Student: The target is a RES family NAD+ phosphorylase from an Omnitrophica bacterium.

Target sequence: MEVFRVAREAYKTDLSGTGARINGGRWNSPGKAVLYTSENRSLAILETLVHITSRTVTSDLWIATLDIPESVRIDHLNVVKLPSNWNRFRAPLEVVQIGNRWLSEGKTLGLRVPSVLAEQESNILLNPHHPEMDQVEITDVRRLRVDGRLLRPLNRL

Starting nanobody, numbered sequentially along its chain: QVQLVETGGGLVQPGGSLRLSCTASGFTSNEGLMHWVRQAPGKGLEWLSSIFVDGDGTSYADSVKGRFTISRDNAKNTLYLQMNSLQPDDTAVYFCARAEPFGLSYGGQYWGQGTQVTVSS

Modelled complex:
Amino acid sequence: MEVFRVAREAYKTDLSGTGARINGGRWNSPGKAVLYTSENRSLAILETLVHITSRTVTSDLWIATLDIPESVRIDHLNVVKLPSNWNRFRAPLEVVQIGNRWLSEGKTLGLRVPSVLAEQESNILLNPHHPEMDQVEITDVRRLRVDGRLLRPLNRL
Amino acid sequence: QVQLVETGGGLVQPGGSLRLSCTASGFTSNEGLMHWVRQAPGKGLEWLSSIFVDGDGTSYADSVKGRFTISRDNAKNTLYLQMNSLQPDDTAVYFCARAEPFGLSYGGQYWGQGTQVTVSS
């Protein structure tokens, strides 16, 4: 399967999950490495653009395509078990702990989780310390051009 | 211009305390995280502690939990690290860093120049 990751140029081929290990994320605490990817190119772009505060950042964005062999298993999060506030802007502790438990158990390379931005679509968490991570290949890396219409203020409506 | 400046490093005896400060300037967003990170001689970067820029929530590495306290003075735009019960293996260059939201995590890190902490008898 293919998954997609937007990153700044300095990290465009970095699969270590170091950014999430240092900073945490929606599905992990600081101290735990995770590589965040999306199942669709458009979703990866959307997940990045919702946080853009400067047009300078948009000139430094790259998108990587990663191939995960079909023999590699990706777990599916049971969405029925999510807390009702799981989609809050700042992730509830219960959501962060789901990712922490998955990493601690270490049973699969990946975990498919729902997107807050497109709830019927998924982001794919990858555990960079899982043995199968060395089977993940970068098949394409290219500069991401952001259409200026995506950066217009909403209050113009 | 975006700038982070650390102060408060120095020489301290084992069991002693230091308070590090980091003054931030040039940031326009109230979203993101501030961190303390250290690098011991011949070793890689070690994350120590984080606080949200708005002060809502903190986290600590297990190696410093209970000894180090992160805090922020929003009026002075200053980040602090109170370090107690210092031991020789806490000897390192200590960096202040800031990361802004990026995708499902944080990225776009800004770094200070670092301040030396030496714990020695």
């Amino acid at each position: 399967m293919e998954v997609f990751r937007v990153a700044r140029e300095a990290y465009k081929t970095d699969l270590s999950g170091t950014g999430a290990r240092i900073n945490g994320g929606r599905w992990n605490s600081p101290g735990k490495a995770v590589l965040y990817t999306s199942e669709n190119r458009s979703l990866a772009i959307l997940e990045t653009l919702v946080h853009i505060t400067s047009r300078t950042v948009t000139s430094d964005l790259w998108i990587a395509t990663l191939d995960i062999p079909e023999s590699v298993r990706i777990d599916h999060l049971n969405v029925v078990k999510l807390p009702s506030n799981w989609n809050r802007f700042r992730a509830p502790l219960e959501v962060v702990q789901i990712g922490n438990r998955w990493l601690s158990e270490g049973k699969t390379l990946g975990l498919r989780v729902p997107s807050v931005l497109a709830e019927q679509e998924s982001n794919i968490l990858l555990n960079p310390h899982h043995p199968e991570m060395d089977q993940v290949e970068i098949t394409d890396v290219r500069r991401l051009r952001v259409d200026g219409r995506l950066l217009r203020p909403l209050n113009r409506l | 211009q975006v700038q982070l400046v650390e102060t408060g490093g120095g020489l301290v005896q084992p069991g002693g305390s230091l308070r590090l400060s980091c003054t931030a300037s040039g940031f326009t967003s109230n979203e993101g995280l501030m961190h303390w990170v250290r690098q011991a001689p011949g070793k890689g970067l070690e994350w120590l502690s984080s606080i949200f820029v708005d002060g809502d929530g903190t986290s600590y590495a297990d190696s410093v939990k209970g000894r180090f306290t992160i805090s922020r003075d929003n009026a002075k735009n200053t980040l602090y690290l109170q370090m107690n019960s210092l031991q020789p293996d806490d000897t390192a260059v200590y960096f202040c860093a800031r990361a802004e939201p990026f995708g499902l995590s944080y990225g776009g890190q800004y770094w200070g120049q670092g301040t030396q902490v030496t714990v020695s008898s």

Tutor: Every structure and outcome here is predicted, not measured.

Student: What happens on changing the binder's glycine 103 to tyrosine?

Tutor: That is expected to hurt. Gly103, in CDR3, makes a backbone hydrogen bond to the target's His51, whereas the variant has no reliable binding pose. There may be too little room for a ring.

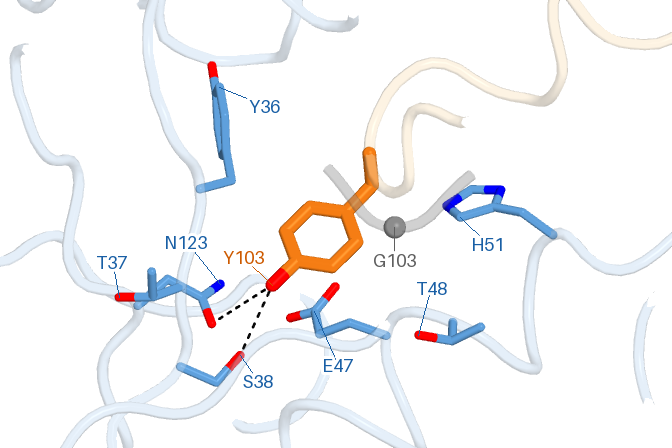
Glycine 103 to tyrosine near target Glu47, Thr48 and His51, with the old side chain gray, the new one orange and target residues blue. Only one of the repeated predictions is pictured each time, with dashes for its possible hydrogen bonds; only those that persist from model to model count as bonds in the text.

Student: And glycine 103 to glutamate?

Tutor: It too is expected to hurt. The complex becomes uncertain, and with it the bond to target His51. Two such different side chains faring poorly suggests that the loop needs glycine's small size or backbone freedom.

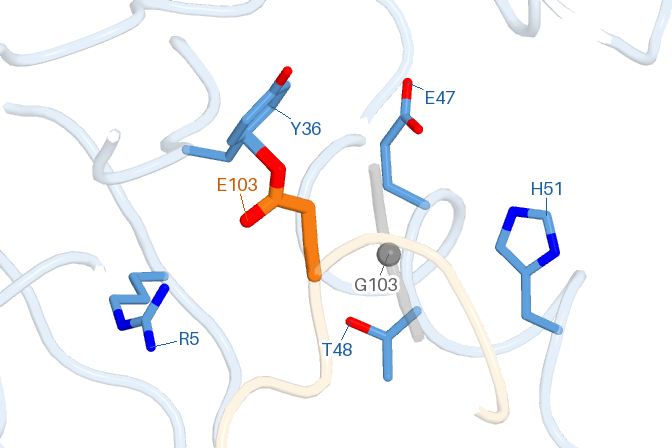
Glycine 103 to glutamate, near target Glu47, Thr48 and His51.

Student: What about serine 59 to aspartate with glycine 108 to isoleucine?

Tutor: The pair is expected to hurt. In the binder, Ser59 of CDR2 has no consistent contact, and Gly108 of CDR3 only grazes target Arg8. The variant cannot be placed with confidence, and these sparse contacts don't say why.

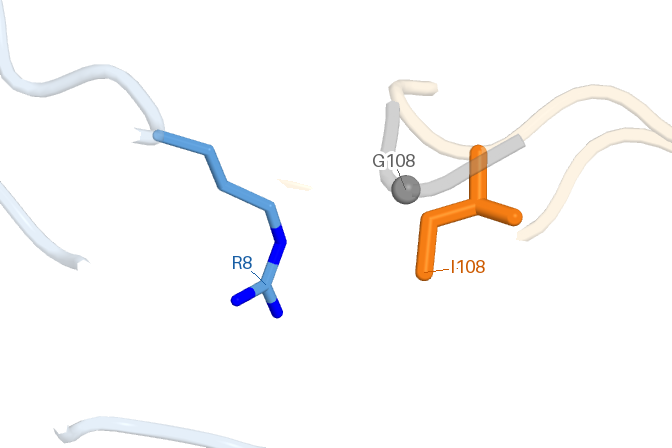
Glycine 108 to isoleucine, beside target Arg8.

Student: How does phenylalanine 52 to aspartate fare?

Tutor: This replacement is expected to hurt, so the start remains the running best. Phe52 in CDR2 rests against target Arg90. Aspartate could in principle pair with arginine, yet no dependable pose emerges. The ring's broad face probably serves better than another negative charge, since binder Asp54 and Asp56 already form salt bridges with that arginine.

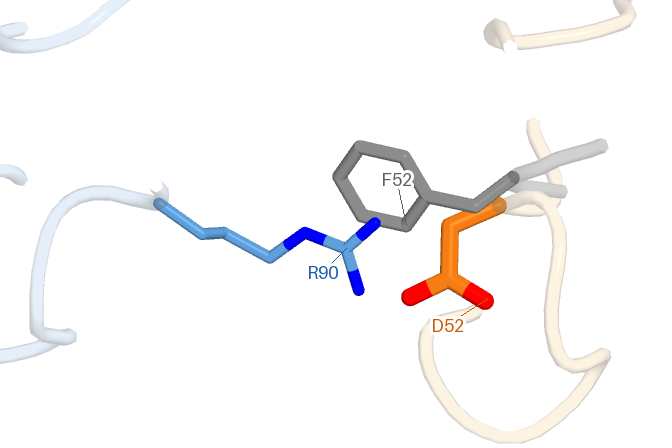
Phenylalanine 52 to aspartate beside target Arg90, with the variant laid onto the earlier design's pose.

Student: And glycine 108 to isoleucine alone?

Tutor: It is expected to help, and becomes the running best. Where glycine brushed target Arg8, isoleucine lies against Ile22 in a target helix, plausibly burying some hydrophobic surface. This also points to the binder's Asp59 as the liability in the earlier pair.

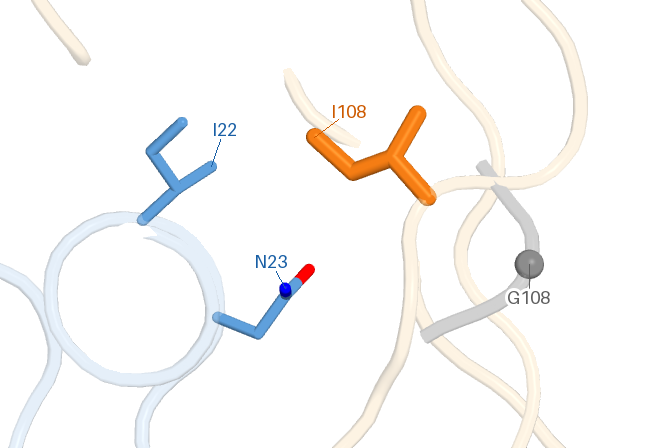
Glycine 108 to isoleucine near target Ile22 and Asn23, with the old binder laid onto the new pose.

Student: From there, what does proline 101 to leucine do?

Tutor: It is expected to hurt badly. Pro101 in CDR3 sits against target His51, and with leucine the binder finds no convincing placement. Proline restricts the backbone, so it may hold the loop in a shape that leucine cannot maintain.

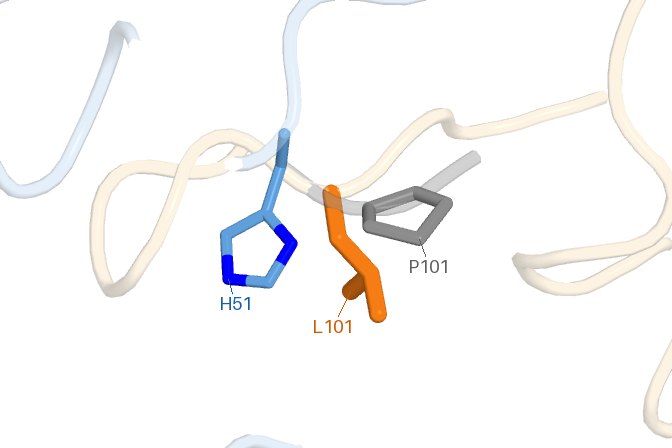
Proline 101 to leucine, beside target His51.

Student: What about histidine 35 to tyrosine with serine 59 to threonine?

Tutor: Together they are expected to hurt. His35 in CDR1 touches and hydrogen-bonds to target Asn23, while binder Ser59 now skims target Pro30. The variant's pose is uncertain. A longer tyrosine might spoil the hydrogen bond, but the two effects can't be separated.

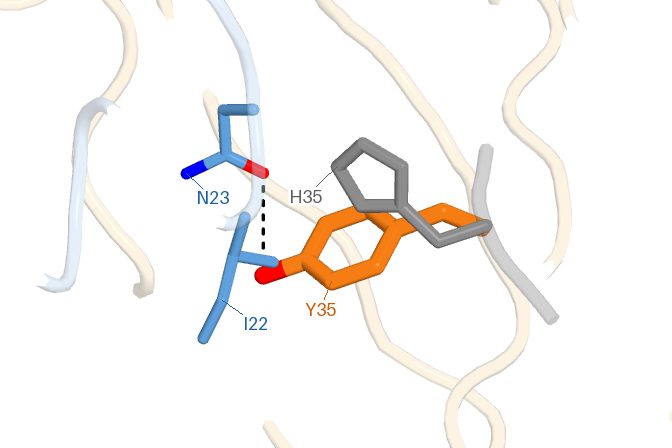
Histidine 35 to tyrosine, near target Ile22 and Asn23.

Student: And glutamate 31 to aspartate?

Tutor: That is expected to hurt. Glu31 in CDR1 leans on target Phe89, and the variant lacks a trustworthy pose. The charge is the same, so shorter reach may matter in this design.

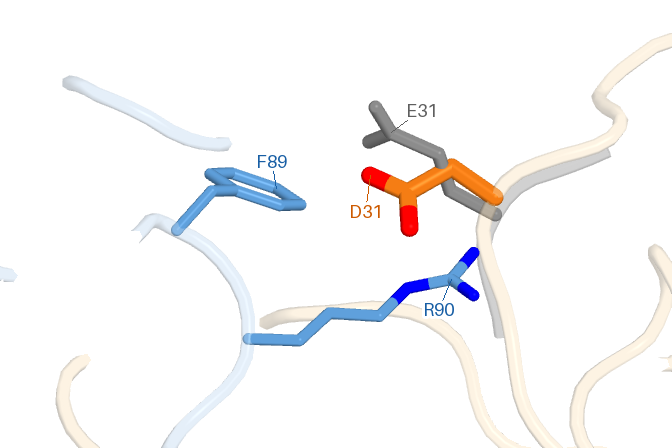
Glutamate 31 to aspartate, near target Phe89 and Arg90.

Student: What comes of glycine 107 to glutamate?

Tutor: It is expected to help greatly, and joins Ile108 in the running best. Gly107 in CDR3 hardly meets target Asn23, but glutamate lies along target Arg8 and forms a salt bridge with it. Binder Phe102 loses its contact with that arginine, and binder Ile108 leaves target Ile22. The charge pair apparently outweighs both losses.

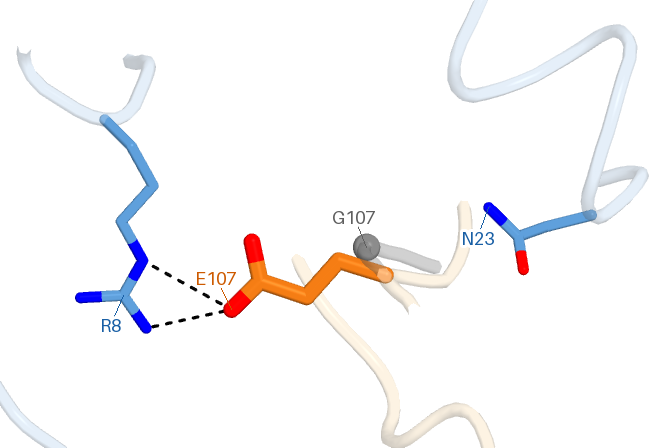
Glycine 107 to glutamate, near target Arg8 and Asn23.

Student: How about phenylalanine 52 to tyrosine with glutamate 107 to glycine?

Tutor: This variant is expected to hurt a great deal. It removes the salt bridge to target Arg8, alters the ring against target Arg90, and has no credible pose. Undoing the glutamate could explain the drop, leaving tyrosine's own effect unknown.

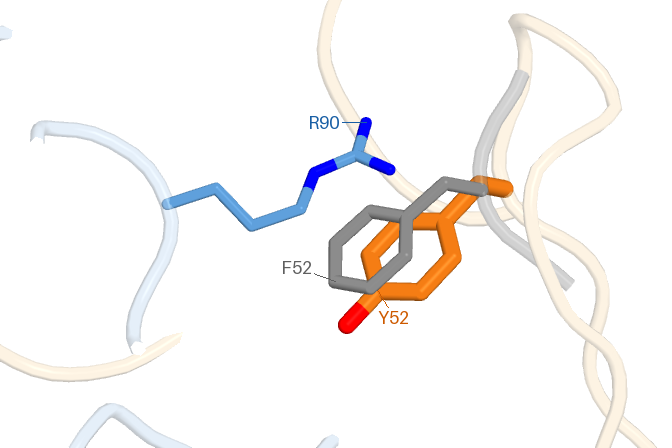
Phenylalanine 52 to tyrosine, beside target Arg90.

Student: And glycine 103 to serine with tyrosine 106 to arginine?

Tutor: These are expected to hurt severely. In CDR3, Gly103 bonds through its backbone to target His51, and Tyr106 does so to target Asn23 while also nestling against it. Afterwards the complex is unresolved. The earlier replacements of Gly103 make serine a suspect, though arginine may contribute.

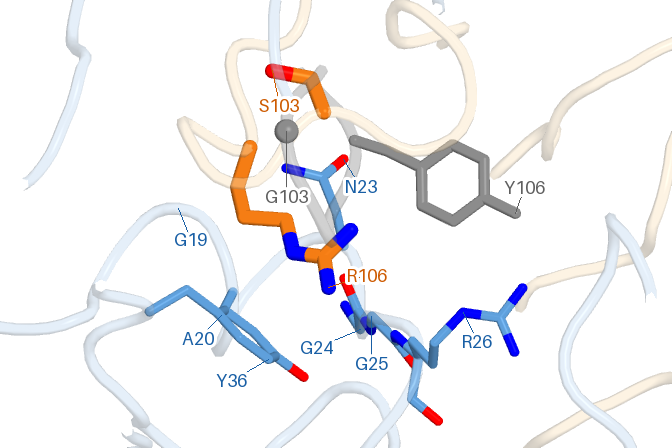
Tyrosine 106 to arginine and glycine 103 to serine, laid onto the earlier design's pose, with target Asn23, Gly24 and Tyr36.

Student: What does serine 105 to leucine do?

Tutor: It is expected to hurt considerably. Ser105 in CDR3 touches target Tyr36 and hydrogen-bonds to the backbone of target Gly24. Leucine keeps the first contact and reaches target Gly19 and Ala20, but has no hydroxyl for the bond. Binder Leu104 also loses its backbone bond to target Arg26. Binder Phe102 trades target Ala7 for Arg8, and binder Ile108 regains target Ile22. The added packing seems a poor exchange for the hydrogen bonds.

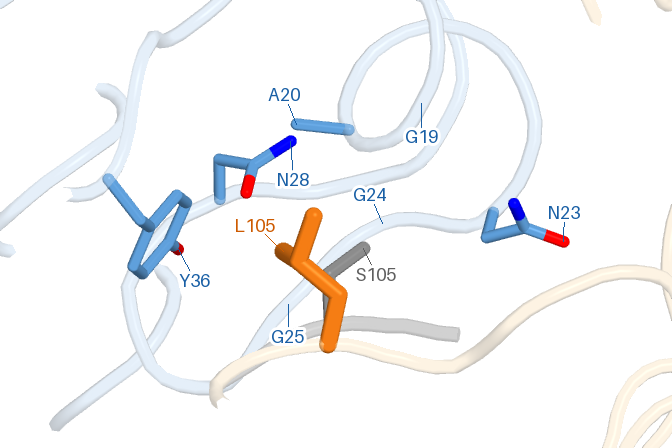
Serine 105 to leucine, near target Gly19, Ala20, Gly24 and Tyr36.

Student: What about alanine 99 to histidine with leucine 104 to methionine?

Tutor: The combination is expected to hurt badly. In CDR3, Ala99 just reaches target Asn23, while Leu104 fits against target Tyr36, Glu47 and Asn123 and bonds backbone to backbone with target Arg26. No firm pose remains. Either histidine's bulk or methionine's different shape could be responsible.

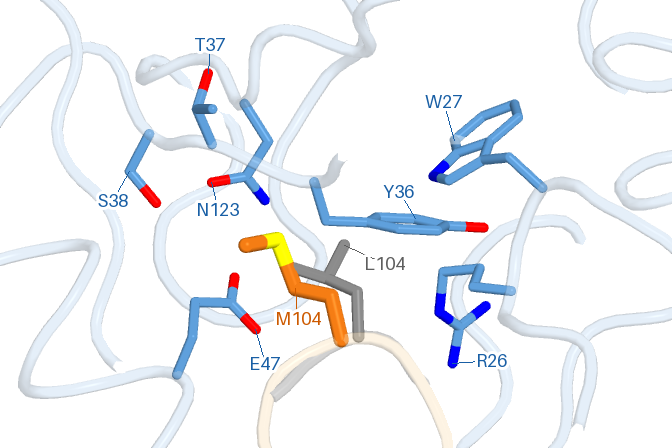
Leucine 104 to methionine, among target Arg26, Tyr36, Glu47 and Asn123.

Student: And alanine 99 to isoleucine?

Tutor: That is expected to hurt greatly. Alanine makes only glancing contact with target Asn23, yet with isoleucine the binder cannot be reliably positioned. That contact explains little; perhaps a branched side chain crowds the base of the loop.

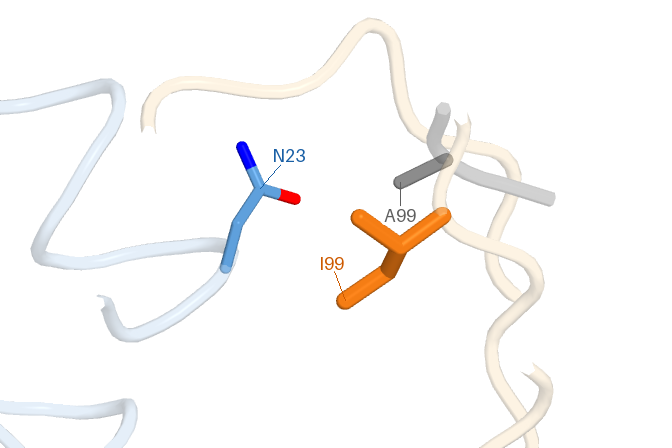
Alanine 99 to isoleucine, beside target Asn23.

Student: How does leucine 104 to tryptophan fare?

Tutor: By a wide margin, it is expected to hurt. Leucine's seat against target Tyr36, Glu47 and Asn123 gives way to an uncertain complex. The space probably cannot take a rigid double ring.

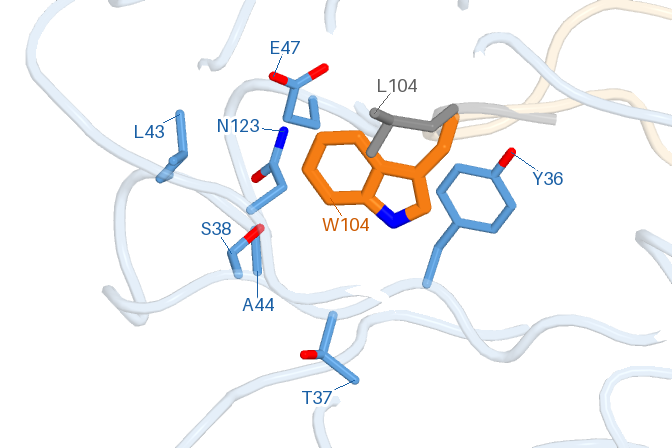
Leucine 104 to tryptophan, among target Tyr36, Glu47 and Asn123.

Student: What about glutamate 31 to aspartate with leucine 33 to lysine?

Tutor: The pair is expected to help, and both are kept. In CDR1, Asp31 preserves the contact with target Phe89. Binder Leu33 scarcely meets target Asn23, whereas lysine hydrogen-bonds to its backbone, as suits an amino group near a carbonyl. Aspartate alone fares worse in an earlier design, so lysine is the likelier contributor, though no variant isolates it.

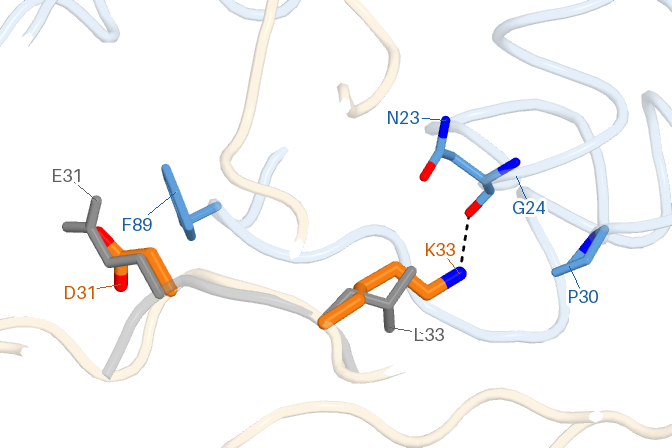
Leucine 33 to lysine and glutamate 31 to aspartate, near target Asn23 and Phe89.

Student: Which design ranks highest overall?

Tutor: The one carrying Asp31, Lys33, Glu107 and Ile108. It is predicted to bind far better than the start, with a confidently modelled interface.

Its sequence is: QVQLVETGGGLVQPGGSLRLSCTASGFTSNDGKMHWVRQAPGKGLEWLSSIFVDGDGTSYADSVKGRFTISRDNAKNTLYLQMNSLQPDDTAVYFCARAEPFGLSYEIQYWGQGTQVTVSS

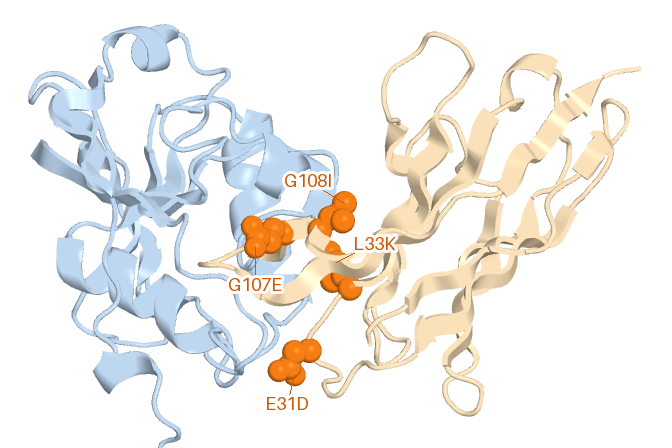
The whole final complex, with the target pale blue, the binder pale orange and side chains that differ from the start as orange spheres.

Student: So what does this target want from a binder?

Tutor: The predictions favor a CDR3 with small Ala99, rigid Pro101 and bare Gly103, the latter two meeting target His51. Hydrophobic Phe102 covers target Ala7, Thr48 and Leu61, and medium-sized Leu104 fits against target Tyr36. Ser105's hydroxyl and Tyr106's backbone supply hydrogen bonds, and acidic Glu107 pairs with target Arg8. The binder's Ile108 is expected to help before Glu107 arrives, but its role afterwards is unclear.

Elsewhere on the binder, they favor hydrogen-bonding Lys33 and His35 facing target Asn23, framework Trp47 against target Pro30, and aromatic Phe52 with acidic Asp54 and Asp56 around target Arg90. They disfavor extra bulk at binder positions 99, 103 and 104, leucine at 101 or 105, and aspartate at 52 and probably 59.